# A minibinder at the surface of a DUF2141 protein

The starting design was an 88-residue helical minibinder lying against its target, a DUF2141 domain-containing protein from Cyanobacteriota. All structures and binding outcomes here were computed, not measured.

Target: MSETSTLTIQVSGLRNANGNLCVALFNSPDGYPSNITEAIRLSSVLIETTPQVILFEELAYGTYAIVAFHDENGDSKLNTNFLGIPKEGIGFSGDPKIWRGVPAYEKVKFEFTPEEKTIGITMKYLL

Starting binder: NNFFSFFRELFEENEVFRALYLAESNEEFERELRRYIRRLRRRMRVPRRERRRMERLLRRAERALRDEAYEEAFEFLLRAVRIFEANQ

Here is the predicted structure of the unmutated complex.
């Protein structure tokens, strides 16, 4: 029997369809969220719909965490206002409150199982 | 495009993100938030109605800080910044 399946990520809350939606998938707290060389999957897609769907095929069942950002300019650069406040939307699996501190892996982790193959993420924008 | 640089820029190098999202203590957070309030006040070249709205929000942010309502204070600052950005 298959030990893998397709994870469906439904990303909502995108304030517009400009640019790319970028997603990193982690299977442990190592490297989460800032060292994406430890991410086991990365995806960048042009935004075509809302909610935008991202698929990770042939993914083993298990525990994961997702970080997403909305690269509105498509330049893969952090854009900020005059105060340095990031302009890009950011989302995490589990949809935690992100008012102070990067959410701990334990707050954002989720289970990918034969019974639950879809996760929703709502993007948040500071500006 | 290499998304590694974005994550590093945001989580490791962005001074505002580090100061406000990664602050290790409430004292550090309050100090940084008050600094950004001052910076915004120096740049409030917007129509008079919007300037008054921003000032009310910034005063509410300062009141929230005095009441140790840190999440609320942050939200008031962000609302003021959004008004500023919408009027540039």
């Amino acid at each position: 029997m298959s030990e893998t399946s397709t994870l469906t990520i439904q990303v909502s809350g995108l304030r517009n369809a400009n640019g790319n939606l970028c997603v990193a998938l982690f299977n442990s707290p190592d490297g989460y969220p800032s060292n994406i060389t430890e991410a086991i999957r990365l995806s960048s897609v042009l935004i075509e719909t809302t909610p935008q769907v991202i698929l990770f095929e042939e993914l083993a069942y298990g525990t994961y965490a997702i970080v997403a950002f909305h690269d509105e300019n498509g330049d893969s650069k952090l854009n900020t206002n005059f105060l340095g406040i990031p302009k890009e939307g950011i989302g995490f699996s589990g949809d935690p409150k992100i008012w102070r501190g990067v959410p701990a892996y334990e707050k954002v982790k989720f289970e990918f199982t034969p019974e639950e193959k879809t996760i929703g993420i709502t993007m948040k924008y500071l500006l | 495009n290499n998304f590694f640089s974005f994550f590093r820029e945001l989580f490791e190098e962005n001074e505002v993100f580090r100061a406000l999202y990664l602050a290790e203590s409430n004292e550090e957070f309050e100090r940084e938030l008050r600094r950004y309030i001052r910076r915004l006040r120096r740049r409030m070249r917007v129509p008079r109605r919007e300037r008054r709205r921003m000032e009310r929000l910034l005063r509410r942010a300062e009141r929230a800080l005095r009441d140790e309502a840190y999440e609320e204070a942050f939200e008031f600052l962000l609302r003021a910044v959004r008004i500023f950005e919408a009027n540039q």

The binder's first helix laid phenylalanines across a hydrophobic patch around target A24, V67 and F69. Helices 2, 3 and 5 met the target loops carrying F82 to I85, W99 to V102, and L126 and L127. Each mutant was made from, and compared with, the best design so far, the incumbent.

## The first two helices and their neighbors

Y21->Q changed a helix 2 tyrosine that touched target I98, W99, G101 and L126. With it in the binder, predicted affinity held. Glutamine touched only target G101 and lacked the tyrosine's backbone hydrogen bond there; new packing by binder F17 and Y36 may have compensated.

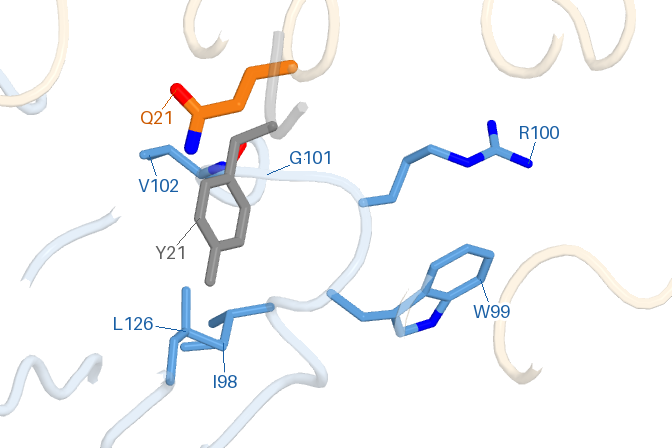
Y21->Q, old side chain gray and new orange, with target residues including I98, W99, G101 and L126 in blue. Only one of the repeated predictions is pictured each time, with dashes for its possible hydrogen bonds; the text counts only contacts that most of the models share.

F3->L altered the loop before helix 1, where the ring met target C22, S44 and F69. Versus the incumbent, this mutant was predicted to bind equally well. Leucine kept only target C22, suggesting the ring was dispensable.

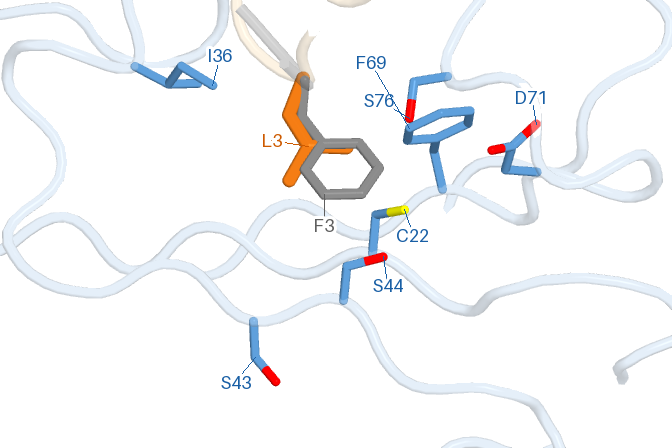
F3->L beside target C22, S44 and F69.

N1->Q, V16->L and R82->Y came together. Binder N1 had no steady partner, V16 in helix 2 rested on target G84 and I85, and binder R82 in helix 5 hydrogen-bonded to the target's L126 backbone and touched its L127. In the model, the mutant performed worse than the incumbent. It could not be placed reliably, so contacts offered no explanation.

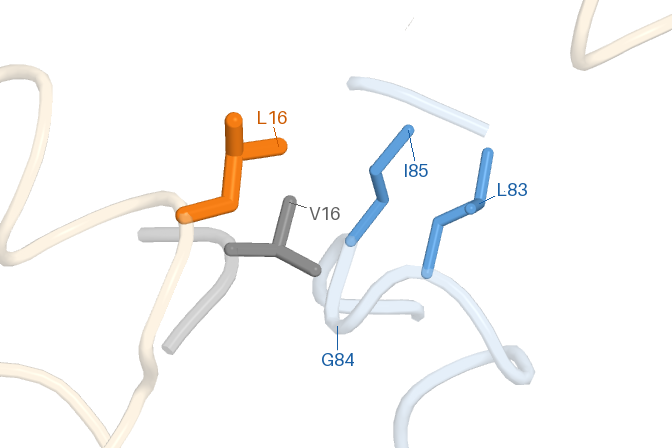
V16->L beside target L83, G84 and I85.

F6->M replaced a helix 1 ring lying against target F69, K77, L78 and E88. When it went in, computed affinity held. Methionine reached target F69, D71, S76 and K77, its flexible chain apparently an adequate substitute.

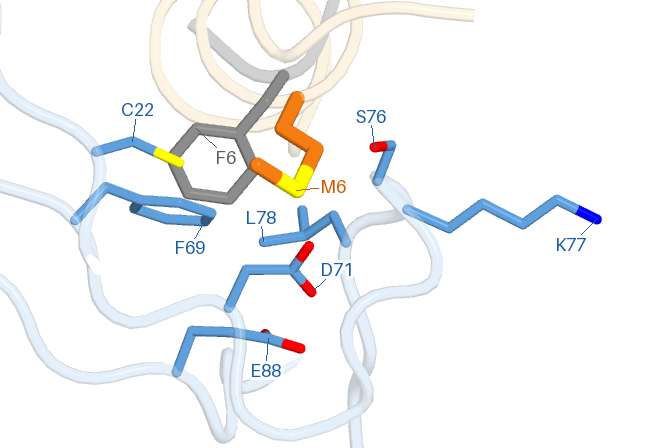
F6->M among target F69, D71, S76, K77 and L78.

L10->F, E12->N and N26->D changed two helix 1 residues, one on target L78 and P86 and one grazing target S34, plus a helix 3 residue hydrogen-bonded to target R100. The mutant was predicted to be as good a binder as the incumbent. Phenylalanine added target I90, asparagine hydrogen-bonded to target S34, and aspartate formed a salt bridge with target R100. Competition from water may have limited the polar gains.

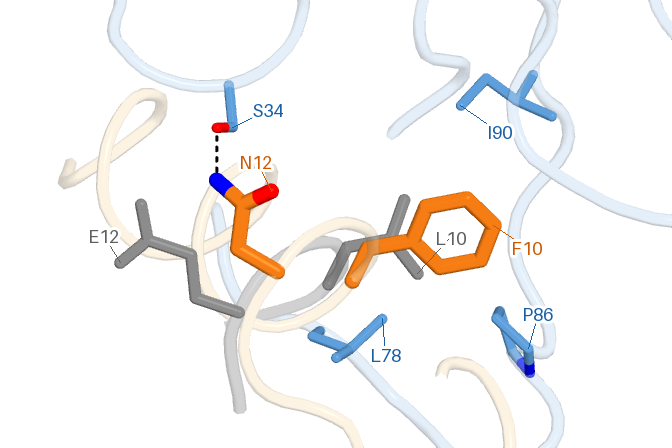
L10->F and E12->N with target S34, L78, P86 and I90.

F7->L, E12->L and V16->L replaced a helix 1 ring on target A24, I36, V67 and F69, the glutamate near target S34, and the valine on target G84 and I85. Modelled performance was on par with the incumbent. Binder L7 and L12 only brushed the surface, while L16 kept target I85. The contacts did not explain this tolerance.

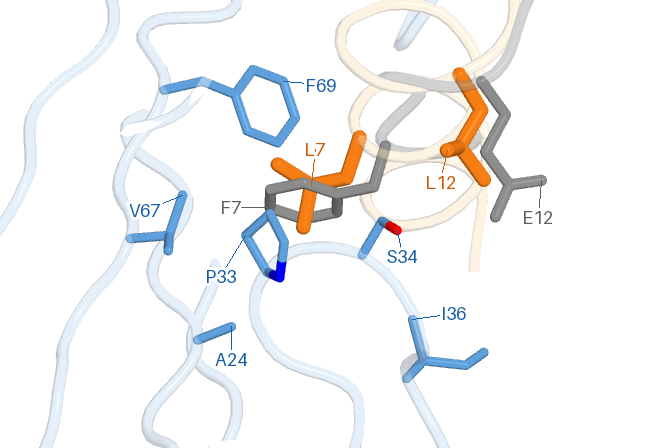
F7->L and E12->L with target A24, S34, V67 and F69.

N26->H changed the binder's hydrogen-bond partner for target R100. With histidine there, predicted affinity was unchanged. It hardly reached the arginine, so that bond probably contributed little.

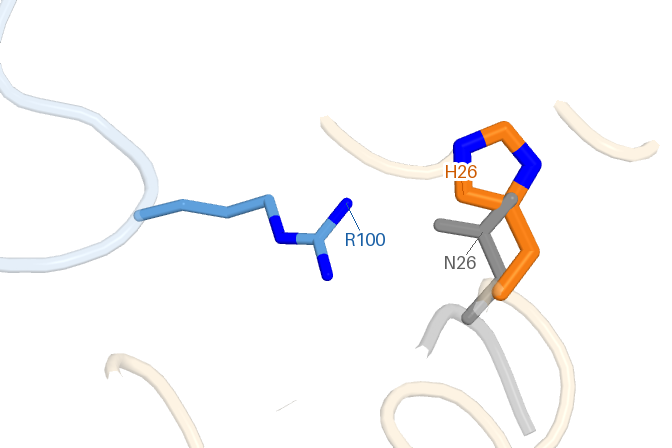
N26->H beside target R100.

E9->D shortened a helix 1 residue that touched target L78 and hydrogen-bonded to its backbone. This mutant was expected to bind as well as the incumbent. Aspartate kept the packing but lost the bond, perhaps offset by a new one from binder E12 to target S34.

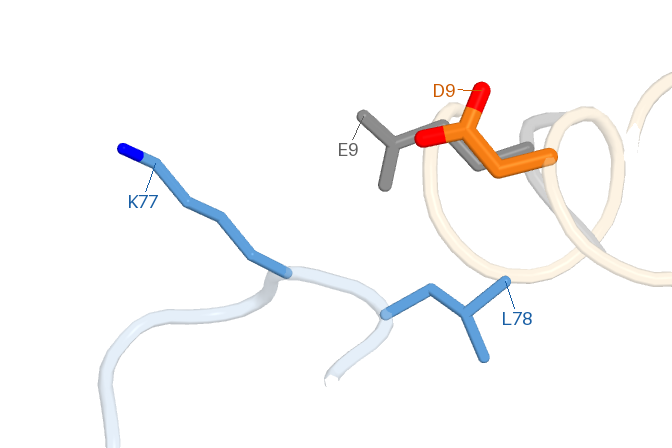
E9->D beside target K77 and L78.

F17->N, Y36->H and Y70->R replaced rings in helices 2, 3 and 5 that respectively touched target V102, grazed L83 and leaned on W99. Computed performance matched the incumbent's. Asparagine had no steady partner, histidine still grazed target L83, and arginine kept target W99 while approaching the like charge of target R100. None of these rings seemed essential.

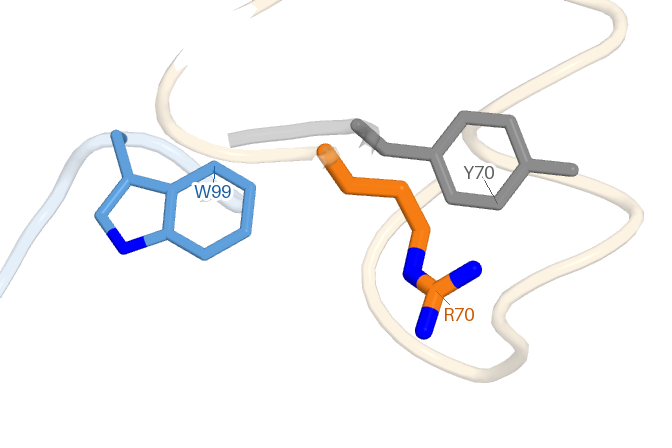
Y70->R beside target W99.

## The amino terminus and the central target loop

N1->Q, F3->L and N14->Y changed the free first residue, the ring on target C22, S44 and F69, and a loop residue that touched target L78 and hydrogen-bonded to the target's G84 backbone. With all three in place, predicted affinity held. Glutamine skimmed the surface, leucine kept target C22 and S44, and tyrosine covered target L78, P86 and I90, possibly balancing lost hydrogen bonds. N1->Q and V16->L had now each been tolerated in other company, casting suspicion, without proof, on R82->Y for the earlier decline.

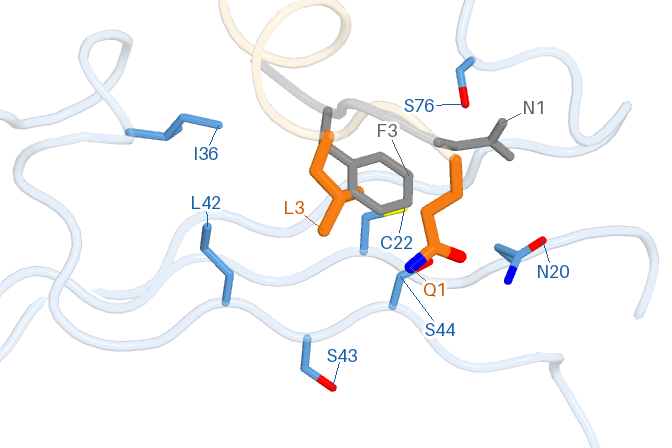
F3->L and N1->Q with target N20, C22, S44 and S76.

F3->P again replaced the ring on target C22, S44 and F69. Versus the incumbent, this was predicted to be the stronger binder, and the change was kept. Proline only grazed target C22 and S76, but binder F4 gained target C22 and V23, and binder F7 gained target S34. Since leucine had brought no benefit, proline's compact, constrained shape may have helped its neighbors settle.

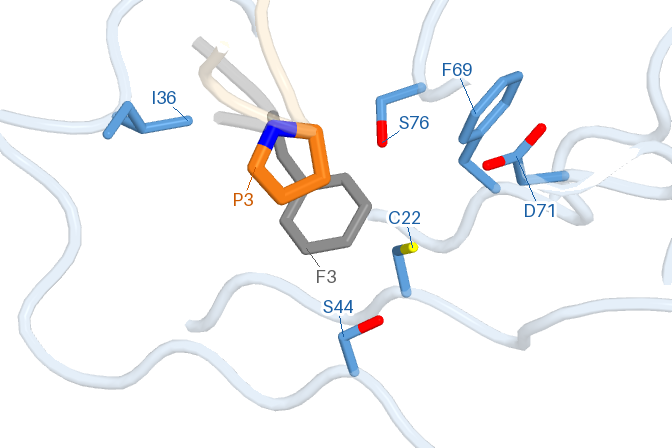
F3->P with target C22, S44, F69 and S76.

R39->Y changed a helix 3 residue resting on target L83. In the model, it performed on par with the new incumbent. Tyrosine added target F82, but binder Y70 left target W99, perhaps an even trade.

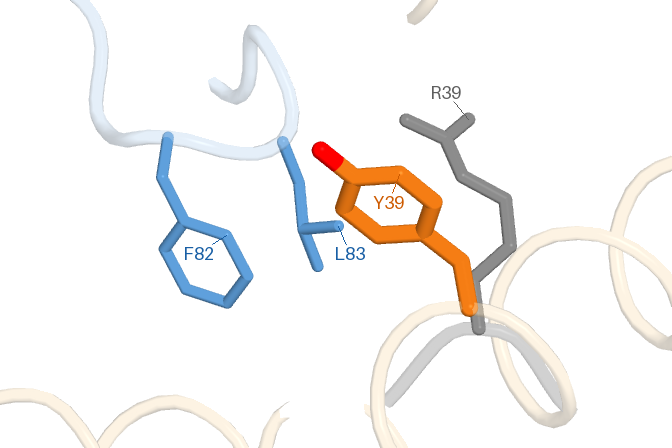
R39->Y beside target F82 and L83.

S5->G removed a helix 1 side chain that just reached target S76. With glycine there, computed affinity stayed level. Glycine made no lasting contact, while the binder's P3 backbone hydrogen-bonded to target S76. The serine apparently mattered little.

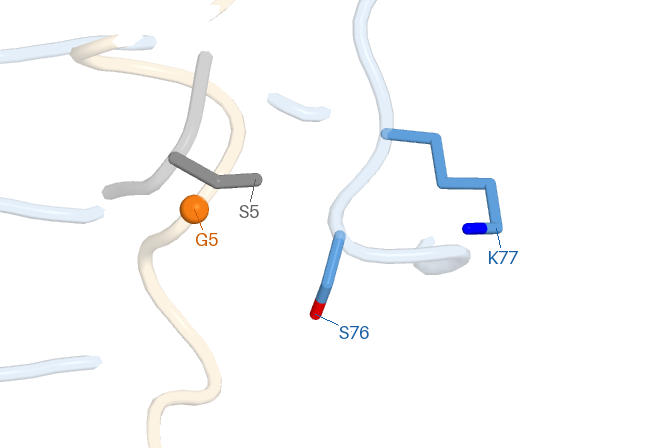
S5->G beside target S76 and K77.

F6->P replaced a ring that now touched target F69 and L78. The mutant was predicted to bind more strongly than the incumbent and succeeded it. Proline kept both partners and added target S76 and K77, while binder F7 gained target C22 and A68. Proline is often tolerated in a helix's first turn, and its rigidity may have seated this helix as flexible methionine had not.

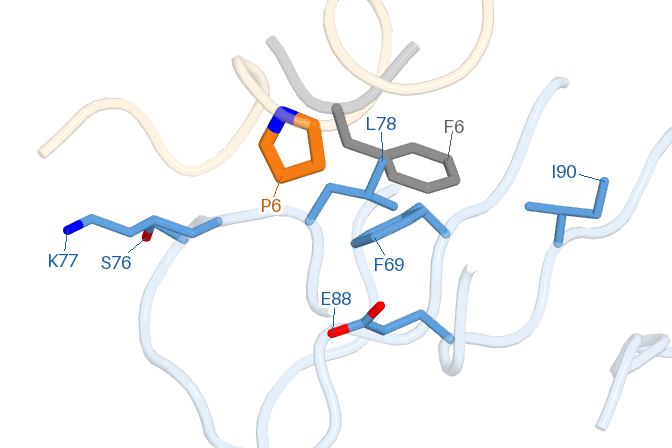
F6->P among target F69, S76, K77 and L78.

V16->T changed the valine on target G84 and I85. Against the target, it performed better than the incumbent in the model and was carried forward. Threonine stayed on target G84 and hydrogen-bonded to the target's L83 backbone. Similar to valine in shape, it probably benefited from a hydroxyl that neither valine nor leucine could offer.

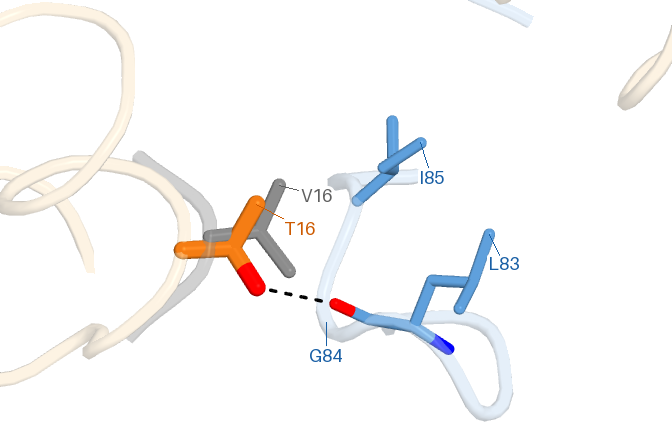
V16->T beside target L83, G84 and I85.

## Along helices 1 and 5

L10->Y replaced a leucine now nestled against target L78, P86 and I90. When it went in, predicted affinity fell sharply. Tyrosine kept those partners, but binder P6 lost target L78 and binder F7 lost target S34. Phenylalanine had been tolerated, though in a different background, so the cost may have come from burying a hydroxyl rather than from size alone.

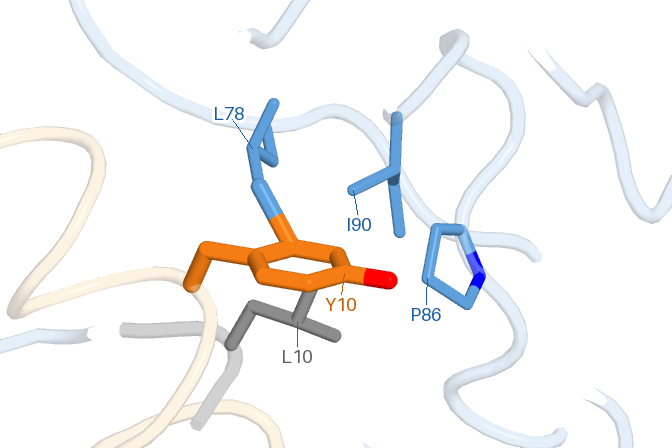
L10->Y against target L78, P86 and I90.

S5->D, F74->L and L77->F changed a serine by now hydrogen-bonded to the target's S76 backbone and two helix 5 residues, the first on target W99 and the second without a steady partner. This mutant was predicted to be the stronger binder and became the incumbent. Aspartate only grazed target S76, leucine kept target W99, and phenylalanine brushed target L83 and I85. Binder Y21 gained a backbone hydrogen bond with target R100, and binder F17 moved from target V102 to L126. That rearrangement may have helped, but no single change could be credited.

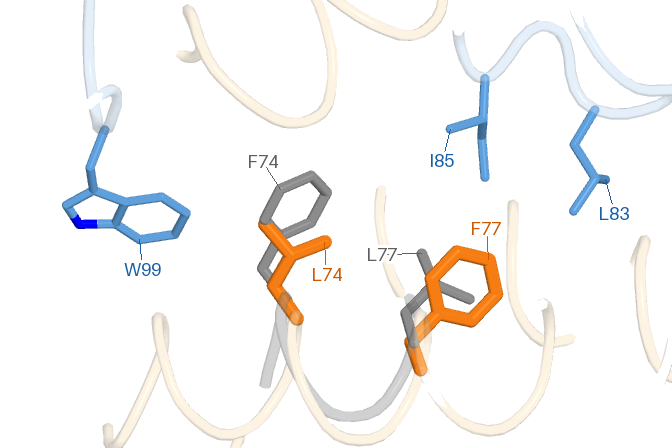
F74->L and L77->F with target L83, I85 and W99.

F4->Y, D5->S and E85->R changed a helix 1 ring surrounded by target C22, V23, I36 and L42 to S44, the aspartate near target S76, and a helix 5 glutamate hydrogen-bonded to target N81. Modelled performance was far worse than the incumbent's. No trustworthy arrangement of the complex emerged, so a buried hydroxyl or the charge reversal remained only possible causes.

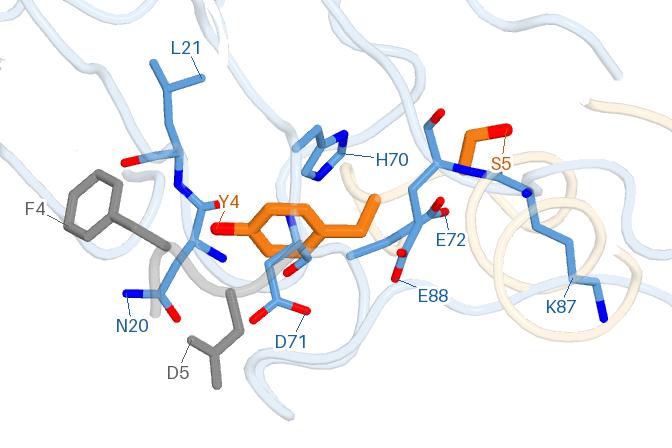
F4->Y and D5->S, laid onto the earlier design's pose, with target N20, L21, H70, D71, E72, K87 and E88.

## The whole interface

The best design carried F3->P, S5->D, F6->P, V16->T, F74->L and L77->F, and was predicted to bind far better than the start.

Final binder: NNPFDPFRELFEENETFRALYLAESNEEFERELRRYIRRLRRRMRVPRRERRRMERLLRRAERALRDEAYEEALEFFLRAVRIFEANQ

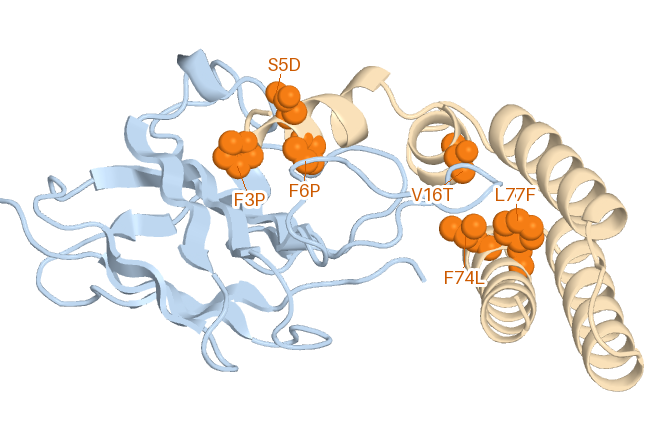
The final complex, target pale blue and binder pale orange, with side chains that differ from the start as orange spheres.

The predictions favored a hydrophobic face on helix 1, with binder F4, F7 and F11 over the target's strands and binder L10 against target L78, P86 and I90. They favored prolines at binder positions 3 and 6, and a small hydrogen-bonding side chain at 16 facing the target's L83 backbone. Binder D5, L74 and F77 were supported only as a set. Binder R82 and E85 supplied hydrogen bonds to the target's tail and its N81, and seemed worth keeping, though neither was changed alone.

Extra contacts from binder positions 12, 14, 26 and 39 brought no evident predicted gain. The clearest thing to avoid was tyrosine at binder position 10, followed by the combinations that included R82->Y, or F4->Y with E85->R.